# Binding a stress protein from Nocardia stercoris

The target is a stress protein from Nocardia stercoris.

Target sequence: MLIGGGSTVDPAEWYDVARRILDANRTGFLTTVCGGARTRMVEHKLDDAGIWFATSPRSRKFADIRSDPAVTYAVEDRAAGAYVTLYGPATVVDDLATRREQWSERARPYFPGGPEGDDFVLIRLVPDRIELWSLADSVLPEPRGLVPAVLVRSGDDWAVAAAERQ

Starting minibinder sequence: KDLEAVKDPDLRAALIEAFAEFRELVGENGPGSALSSAKDLAKKYGFTKDETKTFYKPVRSYLLIQN

This is the structural model for those sequences.
């Protein structure tokens, strides 16, 4: 049942909650398309350009994303009783300028070839849909927090999804 | 997850060396041997229980990168 008693939700408030969860929790579960769905845990980096994953070009996630960019990425914040799920296209970013820009020498033990090596590539997720739920942040949409909050990208902004009551 | 965050420079150097060997062993033997390889290396380098847990962090991160 849709309860019409709530205040207008400011999408920026929910977006800020999602960003805090992603920034505070640097691992999550990335699902890629491979005829079905394939999930693994990854570490991410969040910046203003998107969500980034450093990975191997020999990994299954690299091959999957190159074939079909659709991904789902889920991050839990256990202390907050919260989660975020991101939906959208992921792209392989392999140009040398971006690899150098994103590179930190702290990564060298994992990628001994460095930013120019053949063992290091980037994947960038730019989500077009965010689902979130949070006890600590009171992101508990009607009815009684039984469905997640949903944001969809609208140009440069985020809007509460009127795709409804799920 | 960052080996450079380890403050003790001697431990950091040993972890980096052990981790480089771990990468080689997994490359040779495949990821199915990763746990035994990490345990053998922790023993080879004489890591304490806490140092072994610290060593397992980059091991885990590497395996996630390769998956």
């Amino acid at each position: 049942m849709l309860i019409g008693g709530g205040s207008t939700v400011d999408p920026a408030e929910w977006y800020d909650v999602a960003r805090r969860i992603l920034d505070a929790n640097r691992t999550g579960f990335l699902t890629t398309v491979c005829g079905g769905a394939r999930t693994r845990m990854v570490e991410h980096k969040l910046d203003d350009a998107g969500i980034w994953f450093a990975t191997s070009p020999r990994s299954r996630k690299f091959a999957d994303i190159r074939s079909d960019p659709a991904v789902t990425y889920a991050v839990e914040d256990r202390a907050a009783g919260a989660y975020v799920t991101l939906y959208g296209p992921a792209t392989v970013v392999d140009d040398l300028a971006t690899r150098r820009e994103q590179w930190s020498e702290r990564a060298r033990p994992y990628f001994p070839g460095g930013p120019e090596g053949d063992d290091f590539v980037l994947i960038r997720l730019v989500p077009d849909r965010i689902e979130l739920w949070s006890l600590a942040d009171s992101v508990l949409p009607e009815p009684r927090g039984l469905v997640p909050a949903v944001l969809v990208r609208s140009g440069d902004d985020w809007a509460v999804a009127a795709a409804e009551r799920q | 997850k960052d080996l450079e965050a380890v403050k003790d420079p001697d431990l950091r150097a040993a972890l980096i060396e052990a981790f480089a060997e771990f990468r080689e062993l997994v490359g040779e033997n495949g990821p199915g041997s990763a746990l035994s390889s990490a345990k053998d290396l922790a023993k080879k380098y004489g890591f304490t229980k806490d140092e072994t847990k610290t060593f397992y962090k980059p091991v885990r991160s590497y395996l996630l990168i390769q998956n």

All structures and binding effects described here are computed predictions, not experimental measurements.

## The binder's C-terminal end

With I65->L, the binder is predicted to bind more weakly. I65, in its third helix, packs against target T55, Y110 and F111 and hydrogen-bonds through its backbone to target T55 and K61. The leucine variant yields no reliable pose, so a need for isoleucine's branching pattern is only a tentative explanation.

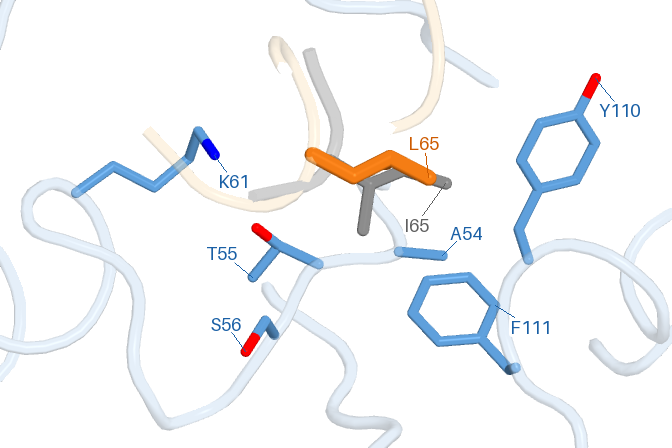
I65->L near target T55, K61, Y110 and F111, with the old side chain gray, the new one orange and target residues blue. Each close-up shows one of several predicted models, with close polar atoms joined by dashes; the text counts only contacts that most of the models share.

N67->Y, at the tip of the tail, is also predicted to weaken binding. The asparagine lies against target R40 and hydrogen-bonds to target R60 and K61. Tyrosine may be too bulky here, but its placement is too uncertain to tell. The starting sequence remains the working design.

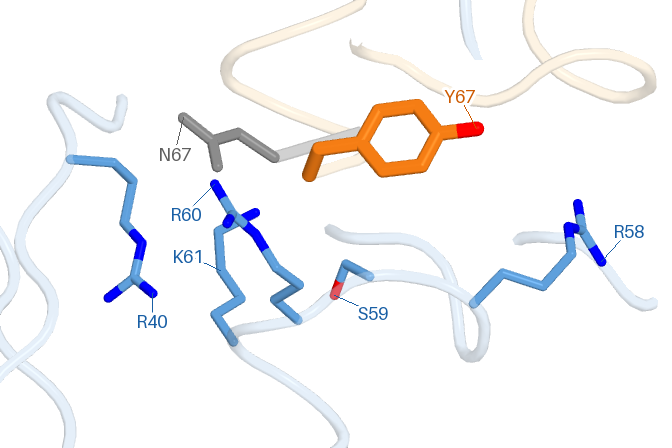
N67->Y beside target R40, R60 and K61.

## The N-terminal loop and the third helix

The K1->Y variant is predicted to bind much more tightly and becomes the working design. Lysine only grazes target Y110, whereas the backbone of Y1 hydrogen-bonds to target E43 and Y110. Binder Y62 now packs on target Y110 and binder L64 on target E43, while binder E4 loses its packing on target R106. Since the new hydrogen bonds use the main chain, the ring probably helps by positioning the terminus.

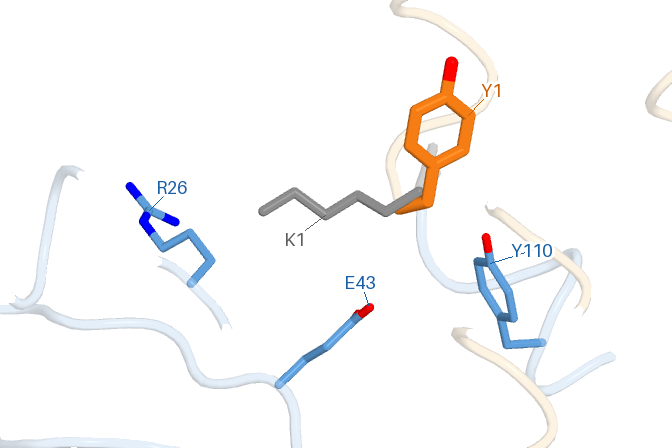
K1->Y near target E43 and Y110.

The next step, R60->T/L64->I in the third helix, gives weaker predicted binding. Binder R60 forms a salt bridge with target E43, whereas the short, neutral threonine makes no lasting target contact. I64 keeps leucine's contacts with target M41 and K61 but packs on V42 instead of E43. Binder N67 gains a main-chain hydrogen bond with target R60. Either replacement could be responsible for the decline.

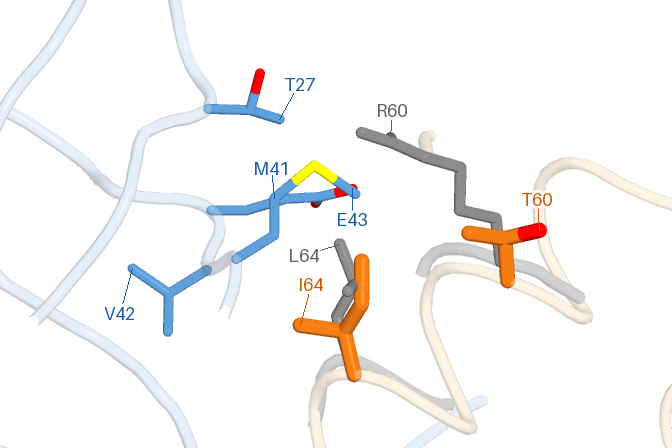
R60->T/L64->I with target T27, M41, V42 and E43.

Y62->L/L64->I is likewise predicted to bind more weakly. L62 still packs on target Y110, I64 adds target V42 to leucine's partners, and binder D2 gains a salt bridge with target R106. These contacts do not explain the result. L64->I is common to both pairs, but is never tried alone.

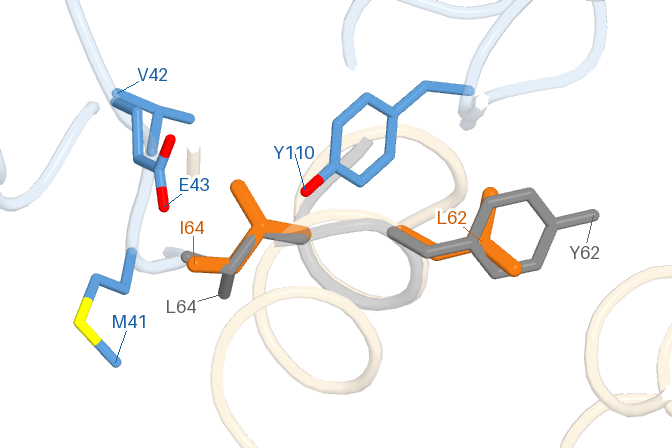
Y62->L/L64->I with target M41, V42, E43 and Y110.

## The first helix and the target's prolines

Predicted binding weakens with R23->Q. From the binder's first helix, R23 hydrogen-bonds to the backbone of target P109 and packs against target P112. Glutamine keeps the bond but loses the packing, which suggests that the bond alone is insufficient, even with binder D2 gaining a salt bridge to target R106.

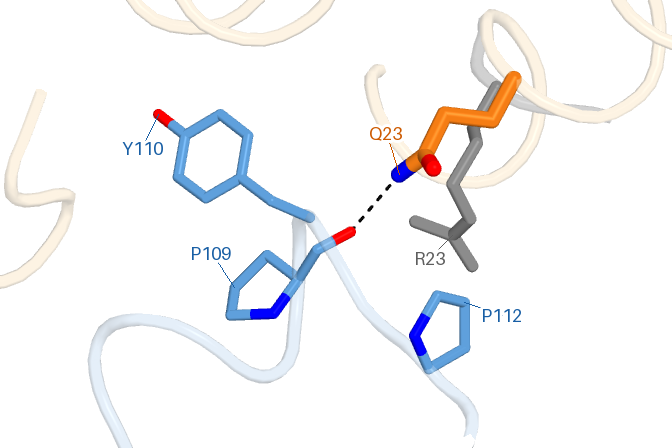
R23->Q beside target P109, Y110 and P112.

With R23->K, the binder is predicted to bind much more weakly. Lysine preserves the charge and the hydrogen bond to target P109, yet it too loses P112, and binder R60 loses its salt bridge with target E43. Arginine's flat guanidinium group may suit the proline ring in a way that a simple amine cannot.

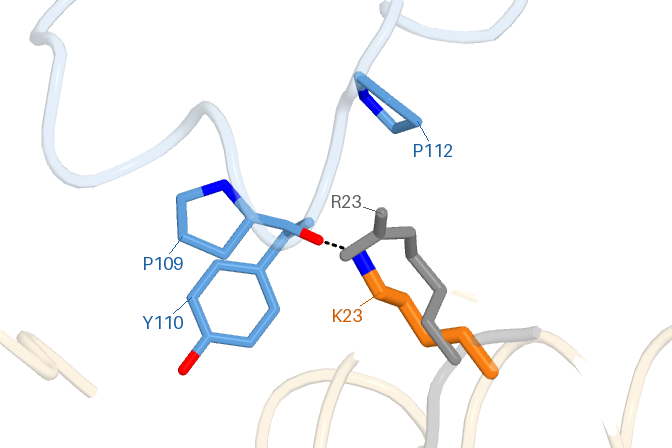
R23->K beside target P109, Y110 and P112.

## The N-terminal loop and the helix bearing target R106

Y1->D leads to weaker predicted binding. The backbone hydrogen bonds to target E43 and Y110 disappear, and aspartate brings a negative charge close to E43. Binder R60 and L64 also lose contact with E43, and binder E4 takes over from D2 in packing on target R106. Repulsion plausibly adds to the cost of removing the ring.

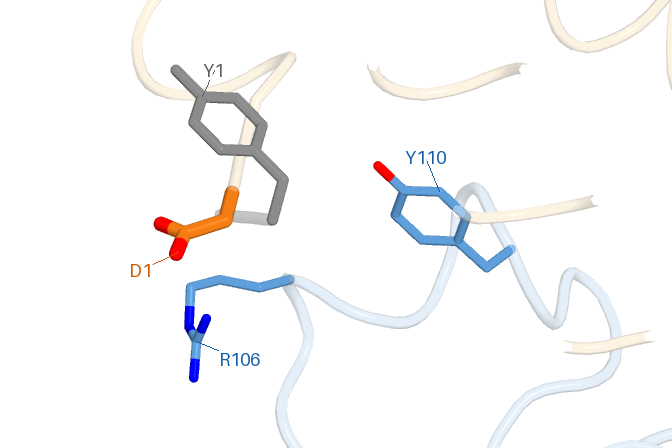
Y1->D with target R106 and Y110.

E4->F is predicted to bind more tightly and is carried forward. In the working design, the glutamate has no persistent target partner. Phenylalanine packs on target R106 and P109, and binder D2 gains a salt bridge with R106. An aromatic face can lie against both an arginine and a proline, which probably makes better use of this surface than an unpaired charge.

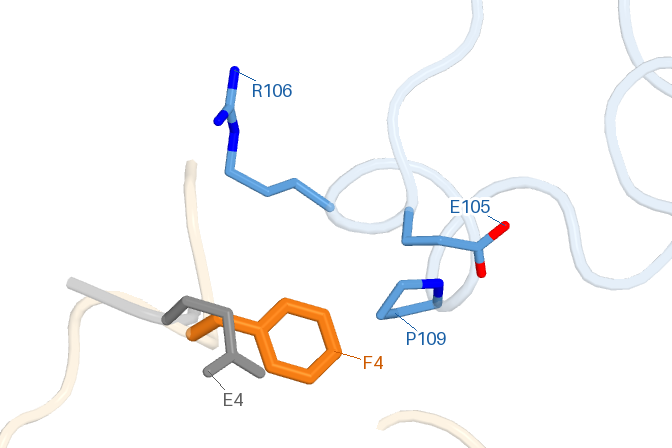
E4->F near target E105, R106 and P109.

Restoring lysine with Y1->K makes predicted binding much weaker. The hydrogen bonds to target E43 and Y110 vanish with no stable contact in their place, and binder D2 loses both its packing and its salt bridge with target R106. Neither charge substitutes for tyrosine, consistent with the ring organizing the loop.

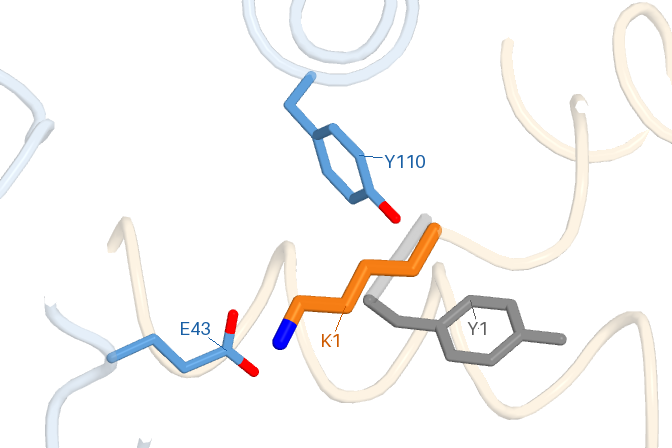
Y1->K near target E43 and Y110.

## The P112 loop and the M41 strand

R23->Q, now in the presence of binder F4, is again predicted to bind more weakly. As before, glutamine retains the hydrogen bond to target P109 and gives up P112, so the preference for arginine holds in both backgrounds.

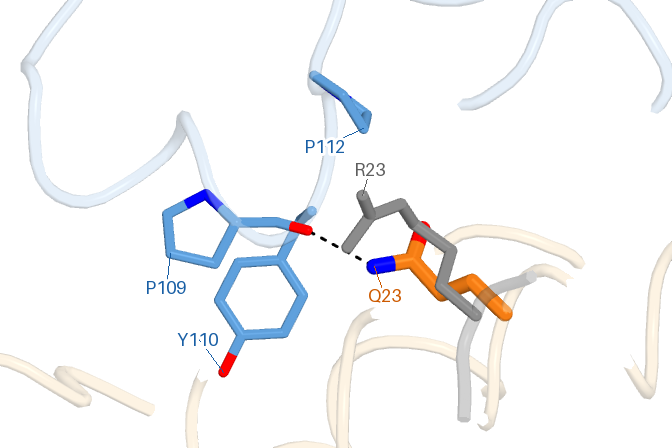
R23->Q in the F4 background, with target P109, Y110 and P112.

For R23->F/L64->V, the prediction is weaker binding. Phenylalanine packs on target P112 but cannot donate arginine's hydrogen bond to P109. V64 keeps target M41 and K61 and exchanges E43 for V42. Binder R60 trades its salt bridge with target E43 for packing on M41, binder Y62 leaves target Y110, and binder N67 gains a main-chain bond with target R60. The result fits a need for both of R23's interactions, although the valine could also account for it.

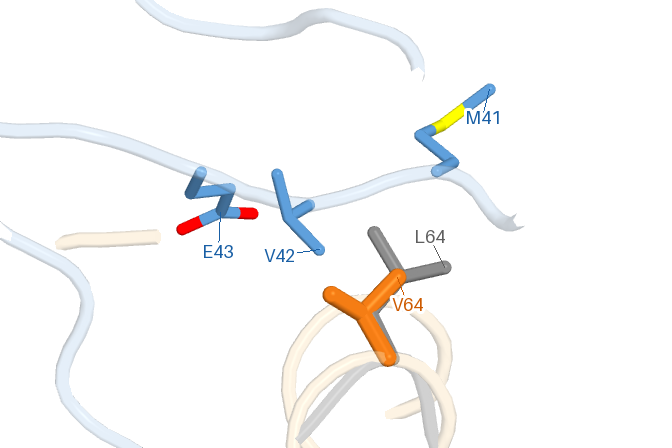
L64->V with target M41, V42 and E43.

## The tail and the target's basic patch

The N67->F variant is predicted to bind much more weakly. Asparagine's packing on target R40 and hydrogen bond to target R60 are lost, and phenylalanine finds no consistent partner. Together with the tyrosine result, this suggests that a large ring suits this charged patch poorly.

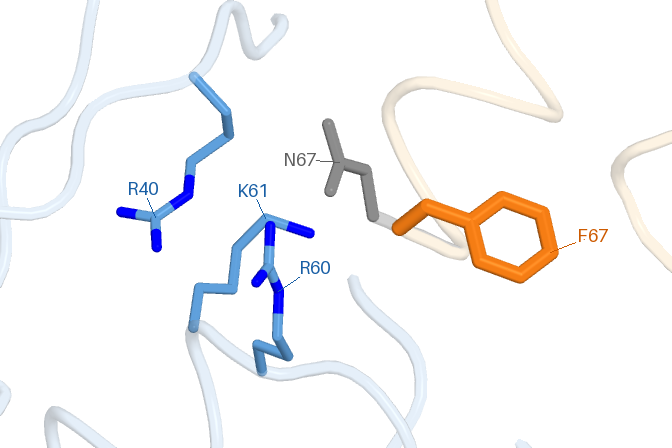
N67->F beside target R40, R60 and K61.

F19->L/N67->D is predicted to bind more tightly, and both replacements enter the working design. In the first helix, L19 packs on target P109 and Y110 just as phenylalanine does. D67 exchanges asparagine's contacts with target R40 and R60 for a salt bridge with that R60, while the binder's own R60 loses its bridge to target E43. The new charge pair is a plausible source of the gain, but neither replacement is tested alone.

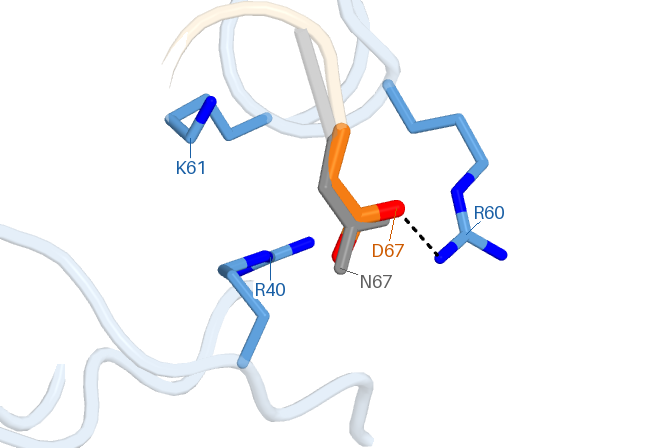
N67->D beside target R40, R60 and K61.

D67->M weakens predicted binding. Methionine packs on target R40 and makes a main-chain hydrogen bond with target R60, and binder R60 recovers its bridge to target E43. These gains apparently fall short of replacing aspartate's salt bridge, supporting a role for negative charge at the tail.

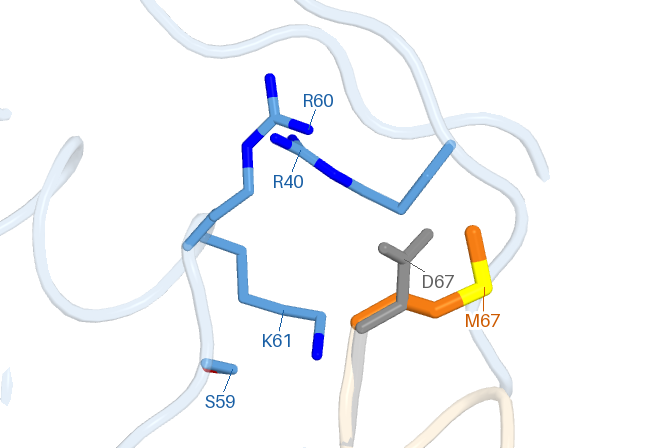
D67->M with target R40, S59, R60 and K61.

## Around target P109 and target R60

With F4->V/R60->F, the binder is predicted to bind more weakly. The smaller V4 still meets target R106 but no longer packs on P109. Binder R60, which by now only brushes target T27, M41 and E43, gives way to a ring that packs on M41. Reduced coverage of the proline may be the cost, though the two effects cannot be separated.

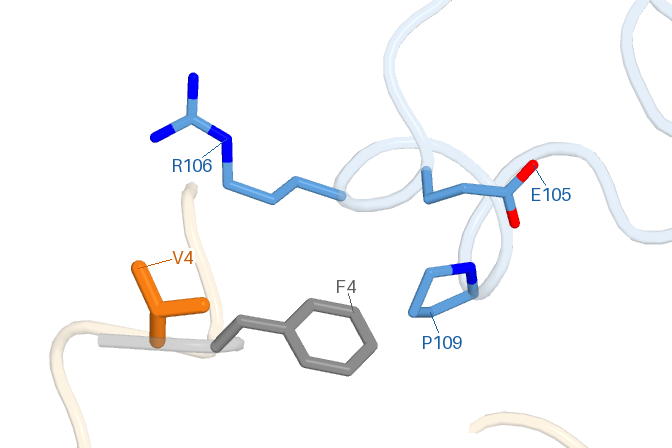
F4->V near target E105, R106 and P109.

Predicted binding is much weaker with R23->E. Glutamate makes only marginal contact with target P109, Y110 and P112. Its carboxylate cannot donate a hydrogen bond to a backbone carbonyl, and losing that bond along with the P112 packing probably explains the drop.

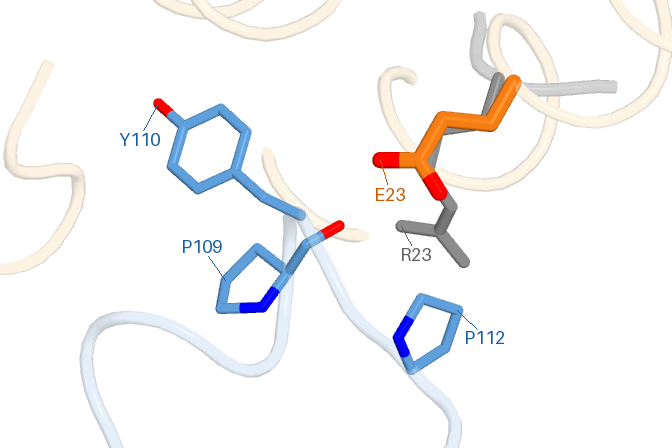
R23->E beside target P109, Y110 and P112.

D67->P is predicted to bind more weakly. Proline packs on target R40 and makes backbone hydrogen bonds with target R60 and K61. Binder I65 gains packing on target S56, while binder L64 gains target E43 but loses its bond to K61. As with methionine, the added contacts seem not to repay the missing salt bridge.

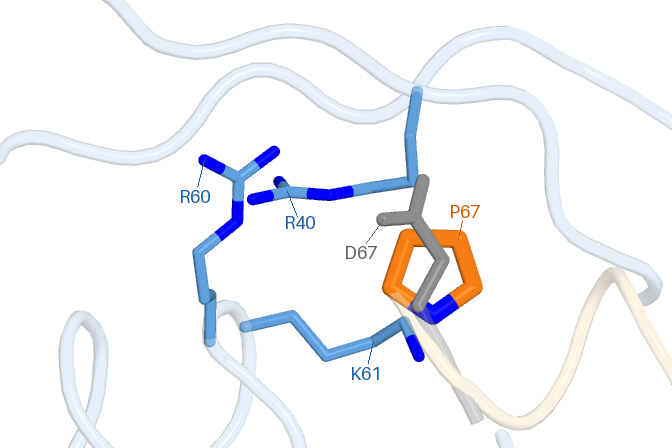
D67->P beside target R40, R60 and K61.

## What the target wants from a binder

The best design carries K1->Y/E4->F/F19->L/N67->D. It has a confidently modelled interface and is predicted to bind much more tightly than the starting design.

Its sequence: YDLFAVKDPDLRAALIEALAEFRELVGENGPGSALSSAKDLAKKYGFTKDETKTFYKPVRSYLLIQD

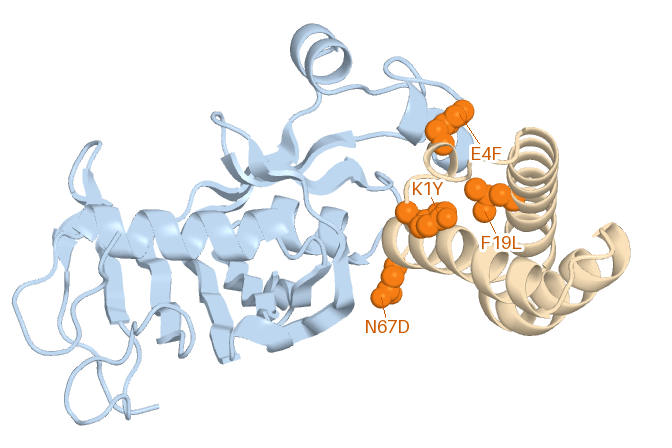
The whole final complex, with the target pale blue, the binder pale orange and side chains that differ from the start as orange spheres.

The predictions favor covering the target's R106, P109 and Y110 with aromatic and nonpolar side chains. Binder L3, F4 and L19 pack on P109, and F4 also meets R106, which pairs with binder D2. Binder L19, P58, S61, Y62 and I65 surround target Y110. Tyrosine at binder position 1 gives the largest predicted gain, with its backbone bonded to target E43 and Y110; lysine and aspartate are disfavored there.

At binder position 23, the predictions favor arginine, the only residue tried that both bonds to the backbone of target P109 and packs on P112. Lysine and glutamate are especially costly.

Toward the C terminus, they favor keeping binder L64 against target M41 and I65 against target T55, Y110 and F111, with both backbones bonded to target K61. The case for L64 rests on paired replacements, and that for I65 on a variant with an uncertain pose. Binder position 67 is best served by a short acidic side chain paired with target R60, avoiding aromatic rings, methionine and proline.